# Fitting a minibinder to the strands of a WGR domain

A site made mostly of β-strands poses a double chemical problem. Exposed backbone needs hydrogen-bond partners in the right geometry, while the side chains around it mix greasy, aromatic and charged groups. The target here, a WGR domain-containing protein from Bacteroidales, presented such a site to an 85-residue minibinder. All structures were predicted, and the binding outcomes were computed from them rather than measured.

Target sequence: MTPRLGQYIFRMISGWWRICQVIDVFTTTQGLPGYAYAEVDGEPEFAREDRELARRRVYELNGWKYRPK

Starting binder: MKEEIKEFFEKIGEILGSPEEAEELREELFKEIGKDPEEITVNEVFREFSKKYSGKPMFVEAETPEAAVDAMLDFAERIIKAKRQ

Predicted complex (target, then binder):
């Protein structure tokens, strides 16, 4: 599912899970969906094994109810 | 240099109206990345491009690699045109 403008996501960047925010949502000239995002200043990075901590942080920032796996 | 990076800078040259300015930009961005040109990816190029023109490194995702590059070009064009206003 394509994230919405302003939605928080997490991505593996340079070896760490980093908290990011979607800053643009668009459709390419080929008609395919895309989005741009940037890291959020001041948010922590998480080790590879701590994916669930990054996921929890994203849920908190989005105002979603976090349910542990 | 990878083919999608050649395509990126060819389009930048068209947008700028100057292939020479696009080549100067490519040299500058490759210098900032500091890797073997054969190992530089288009994602690294776009990260440095967005950092230079908007002050913040950005990332693009789409359903296919071709769509992602197409989106990078669209975004780059919008940034350049906004600065020229």
């Amino acid at each position: 599912m394509t994230p919405r403008l302003g939605q928080y996501i997490f991505r593996m960047i340079s070896g760490w899970w980093r908290i990011c925010q979607v800053i643009d949502v668009f459709t390419t000239t080929q008609g395919l969906p895309g989005y741009a995002y940037a890291e959020v200043d001041g948010e922590p990075e998480f080790a590879r094994e701590d994916r669930e901590l990054a996921r929890r942080r994203v849920y908190e920032l989005n105002g979603w109810k976090y349910r542990p796996k | 240099m990878k083919e999608e990076i050649k395509e990126f800078f060819e389009k930048i040259g068209e947008i700028l109206g100057s292939p020479e300015e696009a080549e100067e930009l490519r040299e500058e961005l490759f210098k900032e990345i500091g890797k073997d040109p054969e190992e530089i990816t288009v994602n690294e190029v776009f990260r440095e491009f967005s950092k230079k023109y908007s002050g913040k490194p950005m990332f693009v995702e789409a359903e296919t690699p071709e769509a992602a590059v197409d989106a990078m070009l669209d975004f780059a064009e919008r940034i350049i045109k906004a600065k020229r206003q």

In the starting model, the binder's first strand paired with the backbone of target Y35 and Y37, while its fourth helix lay against target D24, F26, L32 and A36. A script chose the edits, applying each step to the best design so far.

## The paired strand and the helix beside it

Step 1 changed F to R at position 59 and D to F at position 70. In the strand, F59 had packed on target I13 and Y37; in the helix, D70 had no lasting contact. The predicted effect on binding was neutral, and the starting design stayed. R59 kept the packing and the backbone bond to target Y37, F70 found no partner, and binder R47 gained a salt bridge to target E39. Arginine's long stem apparently could stand in for the ring.

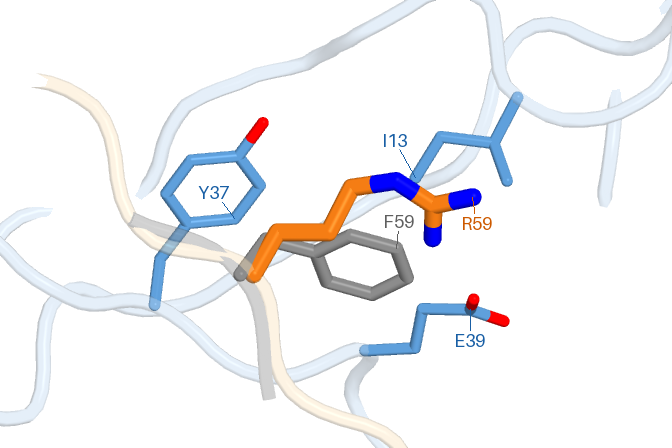
F to R at position 59 beside target I13, Y37 and E39, with the old side chain gray, the new one orange and target residues blue. The close-ups each come from a single predicted structure, whose polar contacts are dashed; the text follows the consensus of the predictions, so the two can differ.

Step 2 changed M to R at position 58, a strand contact with target I23, and A to V at position 67, a helix contact with target L32. The predicted interaction was weakened, and the pair was dropped. No reliable pose emerged, but either a charge or extra bulk could have disturbed these nonpolar contacts.

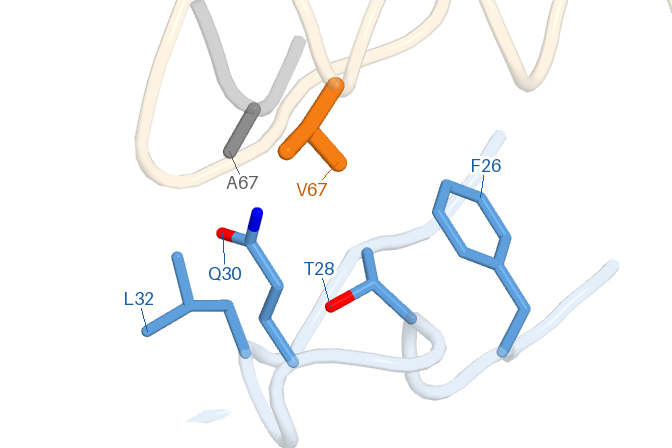
A to V at position 67, with target F26, T28, Q30 and L32.

Step 3 changed E to A at position 63, which had grazed target L32 and P33 from a loop, and R to M at position 78, the helix's salt-bridge partner for target D24. Compared with the start, predicted binding was equivalent, and neither edit was kept. The pose was too uncertain to explain why.

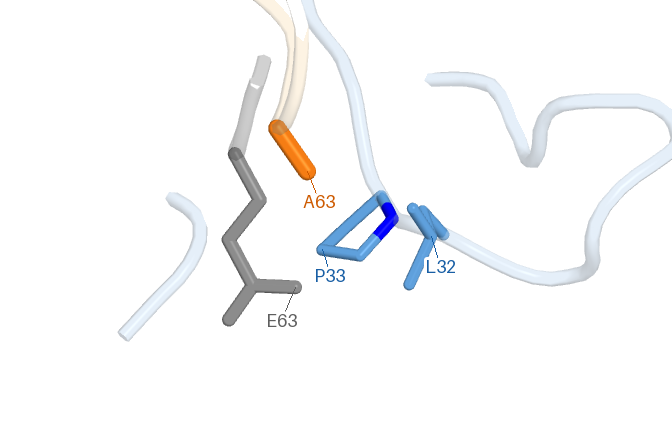
E to A at position 63, with target L32 and P33.

Step 4 changed V to Y at position 60 in the strand and A to V at position 71 in the helix. Both had touched target F26, and V60 also met target A36. With these edits, binding was expected to go down, so they were discarded. The binder could not be placed with confidence; enlarging both neighbours of the same ring may have crowded it.

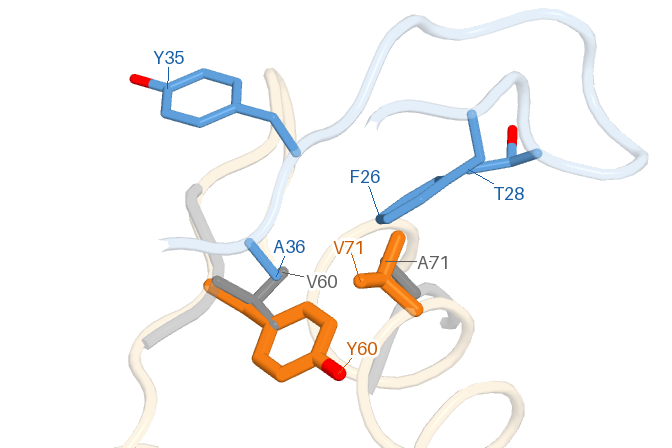
V to Y at position 60 and A to V at position 71, with target F26 and A36.

Step 5 changed E to P at position 63, lightly touching target L32 and P33, and F to M at position 75, resting on target A36 from the helix. This variant won on predicted affinity and became the best design so far. P63 packed properly against target L32 and P33, M75 kept the contact with target A36, and binder R47 bridged to target E39. Proline's nonpolar ring plausibly suited that patch, although neither edit was tested alone.

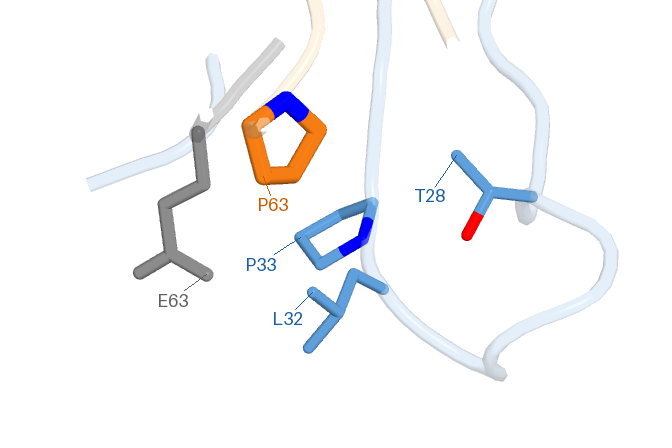
E to P at position 63, with target T28, L32 and P33.

Step 6 changed F to Y at position 59, against target I13 and Y37, and V to F at position 60, against target F26. The computed verdict on binding was unfavorable, and the pair was set aside. There was no dependable pose, but as in step 4, an aromatic ring at position 60 may have been too large.

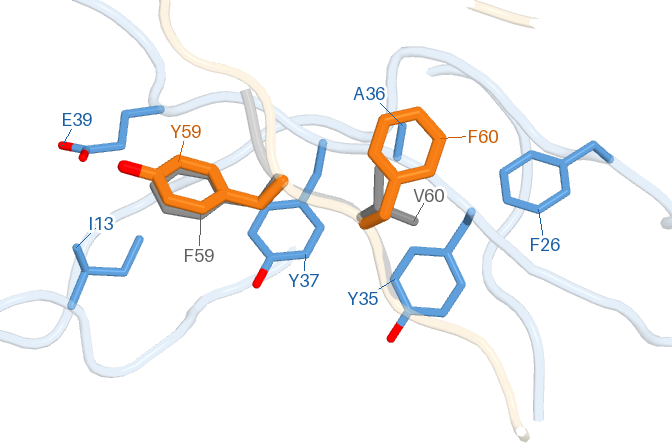
F to Y at position 59 and V to F at position 60, with target I13, F26 and Y37.

## The strand and its flanking loops

Step 7 changed E to K at position 61 and P to K at position 63. E61 had formed a salt bridge with target R11 and hydrogen bonds with target Y35 and Y37, while P63 lay on target L32 and P33. The modelled interaction was weakened, and both edits were dropped. The pose was unresolved, leaving repulsion from target R11 and lost proline packing as possible causes.

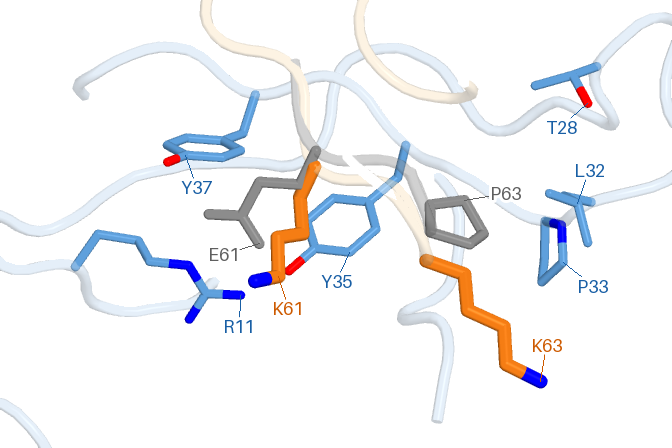
E to K at position 61 and P to K at position 63, with target R11, L32, P33 and Y35.

Step 8 changed P to K at position 57, a loop residue that had only brushed target Y37, A38 and E39, and A to I at position 71, on target F26. Relative to the best design so far, predicted binding was far better, and both edits were carried forward. K57 packed on target E39 and formed a backbone hydrogen bond with it, while I71 reached target F26 and G34. Binder F59 and V60 gained packing, though E61 and P63 lost some. Proline lacks a backbone NH, so replacing it may have extended the strand pairing.

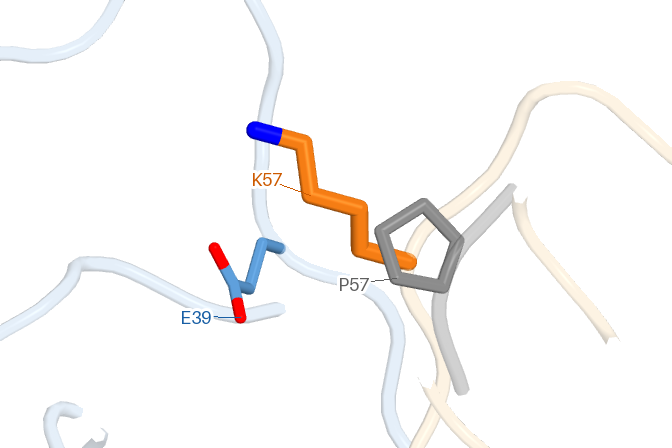
P to K at position 57, with target E39.

Step 9 changed K to F at position 57, bonded to target E39, and V to M at position 60, now on target A36. Binding was predicted to fall sharply, and the variant was discarded. No trustworthy pose showed why, but once again a loss accompanied a larger residue at position 60.

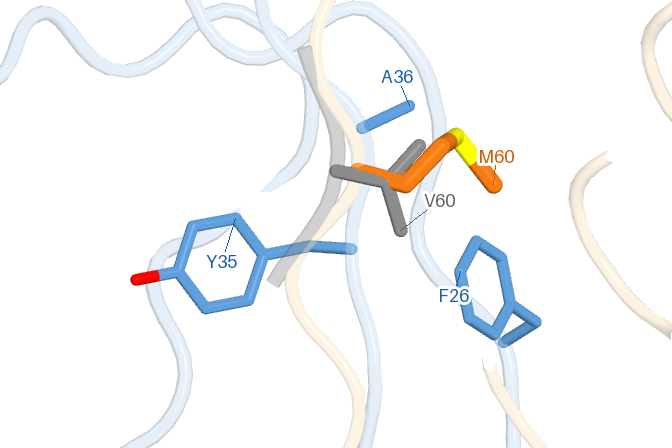
V to M at position 60, with target F26, Y35 and A36.

Step 10 changed P to M at position 63, then touching target T28 and L32, and M to P at position 75, touching target I23, F26 and A36. The variant lost heavily on predicted affinity and was not kept. Its placement was uncertain. Proline probably disrupted the fourth helix, though the loop edit may have contributed.

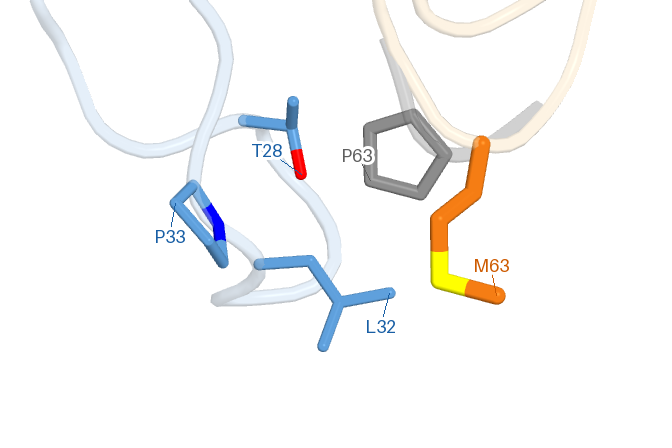
P to M at position 63, with target T28, L32 and P33.

Step 11 made a single edit, F to H at position 59, where the ring had packed on target R11, I13, C20 and Y37. The prediction for binding was favorable, and H59 was adopted. It retained contact with target I13 and Y37, including the backbone bond, and added a hydrogen bond to target E39. Binder E61 and P63 regained contacts, while V60 left target A36. A polar ring likely suited this border between nonpolar and acidic side chains.

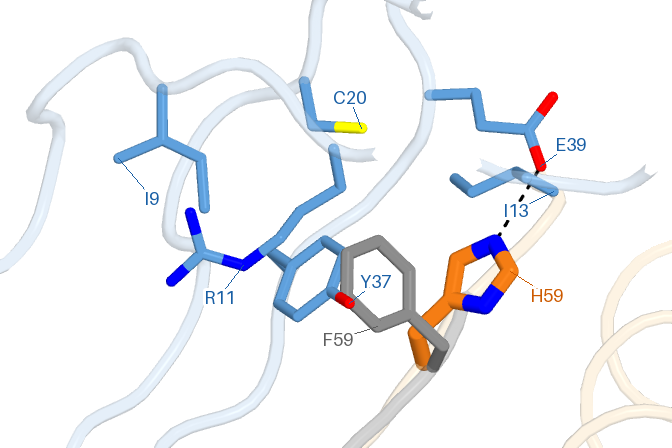
F to H at position 59, with target R11, I13, C20, Y37 and E39.

## Contacts around target D24, F26 and E39

Step 12 changed K to F at position 57, paired with target E39, and R to K at position 78, bridged to target D24. The predicted interaction was preserved, and the best design so far stood. F57 kept the backbone bond and packing, whereas K78 made no steady contact. This suggested that position 57 worked through its backbone, that the R78 bridge was dispensable, and that M60 had been the likelier problem in step 9.

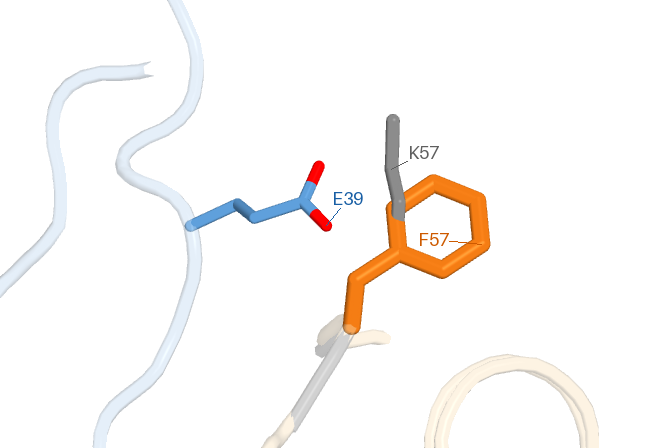
K to F at position 57, with target E39.

Step 13 changed I to A at position 71, restoring the original residue where isoleucine had touched target F26 and G34. The comparison gave equivalent predicted binding, so I71 stayed. A71 still met target F26, and binder V60 replaced M75 against that ring. Isoleucine's bulk apparently added little, pointing to position 57 as the likelier source of the gain in step 8.

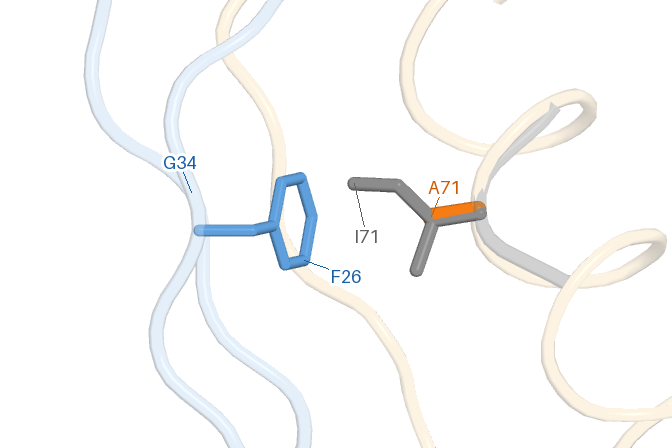
I to A at position 71, with target F26 and G34.

Step 14 changed K to Y at position 57, bonded to target E39, and M to N at position 58, packed on target I23. Binding was expected to drop steeply, and neither edit was kept. Y57 had left target E39 for target I23, D24 and A36, and N58 had no stable partner. Since phenylalanine had been tolerated at position 57, losing the nonpolar anchor at 58 may have let this segment shift, though tyrosine's hydrogen bond to target D24 could also have drawn it away.

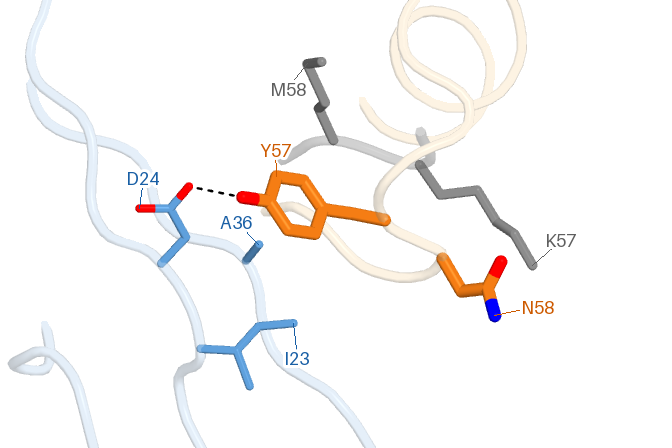
K to Y at position 57 and M to N at position 58, with target I23, D24 and A36 and the old binder laid onto the new pose.

Step 15 changed I to K at position 71, on target F26 and G34, and I to L at position 79, a helix residue without steady target contact. The variant beat the best design so far on predicted affinity and replaced it. K71 packed on target F26 and took over the salt bridge to target D24 from binder R78. Binder V60 and A62 also met target F26 as M75 withdrew from it. Lysine's nonpolar stem and charged tip plausibly served both neighbours, although an indirect effect of L79, still without a partner, could not be excluded.

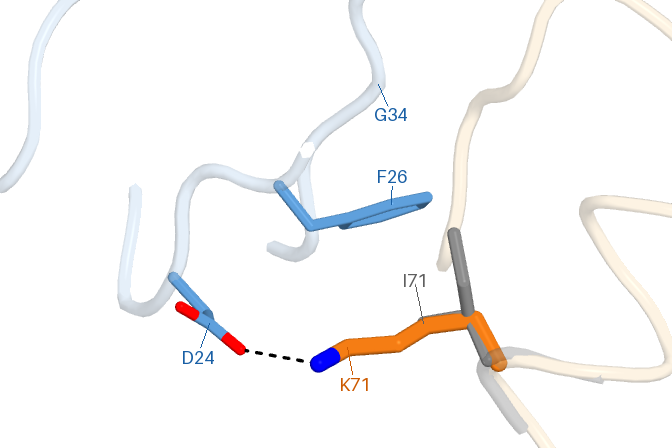
I to K at position 71, with target D24, F26 and G34.

## Contacts around target R11, Y35 and E39

Step 16 changed E to F at position 61, which had engaged target R11, Y35 and Y37, and M to Y at position 75, on target A36. The computed call on binding was neutral, and the pair was not adopted. F61 kept only its backbone bond and packing with target Y35. Y75 hydrogen-bonded to target D24, while binder K71 lost its bridge there, so gains and losses may have cancelled.

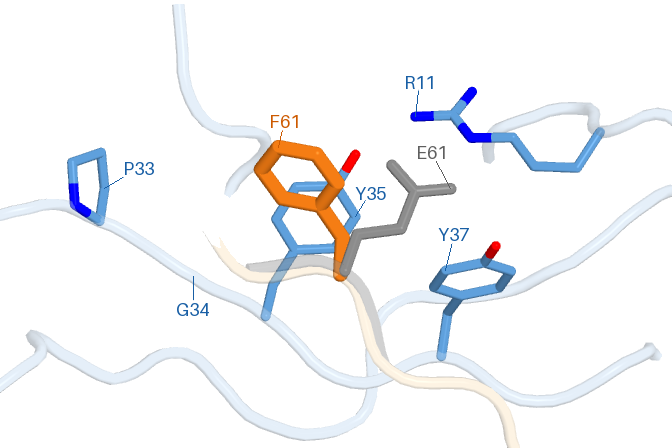
E to F at position 61, with target R11, Y35 and Y37.

Step 17 changed R to L at position 47 and E to D at position 61. From the third helix, R47 had packed on target I13 and bridged to target E39, despite the like charge of target R18 nearby; E61 had bridged to target R11. The predicted interaction was weakened, and the edits were dropped. L47 only skimmed target E39, and the shorter D61 held target Y35 but not R11 or Y37. Losing both salt bridges was a plausible cause.

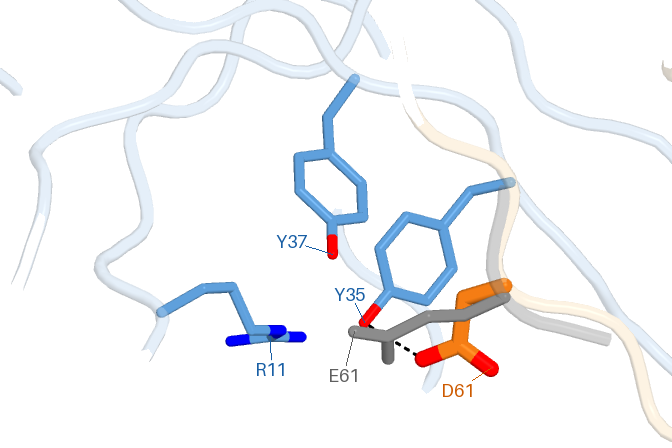
E to D at position 61, with target R11, Y35 and Y37.

Step 18 changed M to Y at position 58, on target I23, and E to A at position 61, on target R11, Y35 and Y37. Predicted binding matched the best design so far, which was retained. Y58 covered target I23 and A38, A61 kept its backbone bond to target Y35, and binder K56 gained a salt bridge to target D41. The bridge to target R11 therefore seemed either modest in value or replaceable.

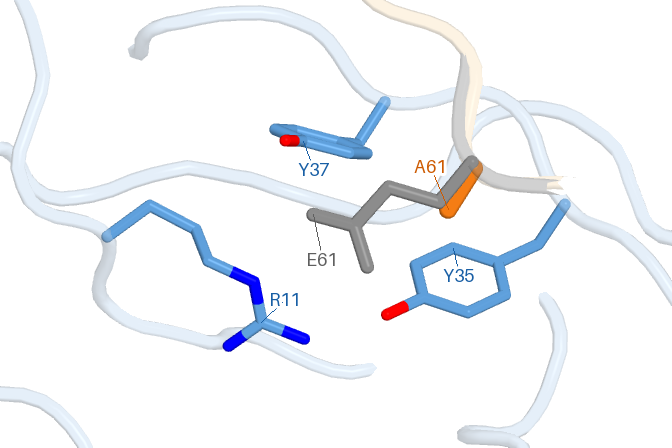
E to A at position 61, with target R11, Y35 and Y37.

Step 19 changed R to H at position 47, the partner of target I13 and E39, and E to D at position 61, the partner of target R11, Y35 and Y37. Binding was predicted to go down a long way, and the variant was rejected. H47 made no lasting contact, and D61 again held only target Y35. Because other replacements at 61 had been tolerated, suspicion fell on losing R47, but that change was never isolated.

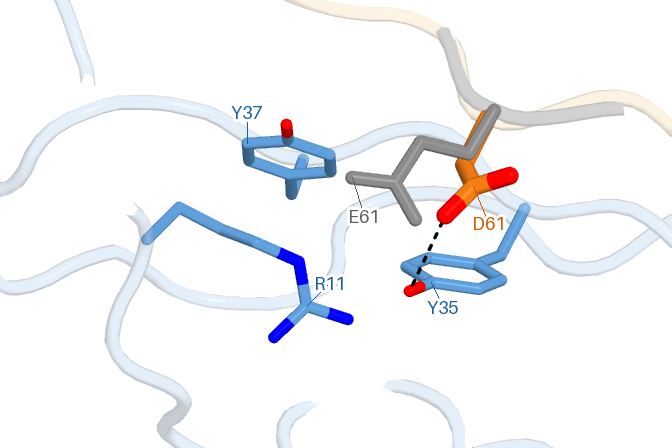
E to D at position 61 in this variant, with target R11, Y35 and Y37.

## The interface as a whole

The overall best design came from step 15 and was predicted to bind far better than the start, with a confidently modelled interface. It carried K57, H59, P63, K71, M75 and L79 in place of the original residues.

Final binder: MKEEIKEFFEKIGEILGSPEEAEELREELFKEIGKDPEEITVNEVFREFSKKYSGKKMHVEAPTPEAAVDKMLDMAERLIKAKRQ

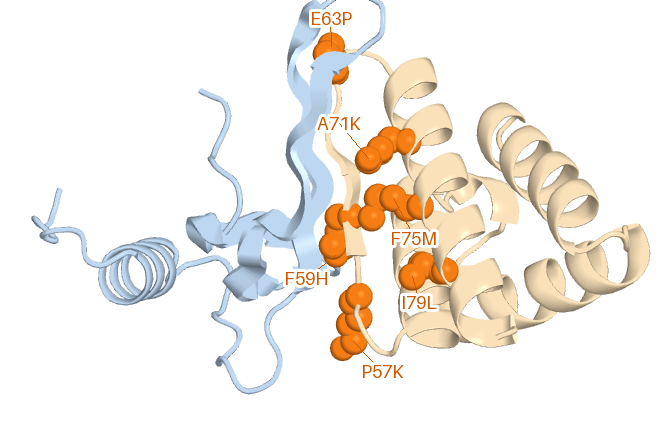
The final complex, with the target pale blue, the binder pale orange and side chains that differ from the start as orange spheres.

The predictions favored a binder whose backbone at positions 57, 59 and 61 paired with target E39, Y37 and Y35. Lysine or phenylalanine served at 57, where proline did not make that bond. Histidine did best at 59, combining packing with a hydrogen bond. Position 58 appeared to need a large, mostly nonpolar side chain over target I23, and position 60 a compact valine beside target F26. Glutamate at 61 reached target R11, although alanine and phenylalanine were tolerated alongside other edits.

Around the strand, the predictions favored proline at 63 against target L32 and P33, lysine at 71 spanning target F26 and D24, methionine at 75 on target A36, and arginine at 47 reaching target E39. They disfavored variants with larger residues at 60, charged or small polar residues at 58, lysine or aspartate at 61, shorter side chains at 47, or proline within the fourth helix. Each of those warnings rested on paired edits, so the blame on any single position remained an inference.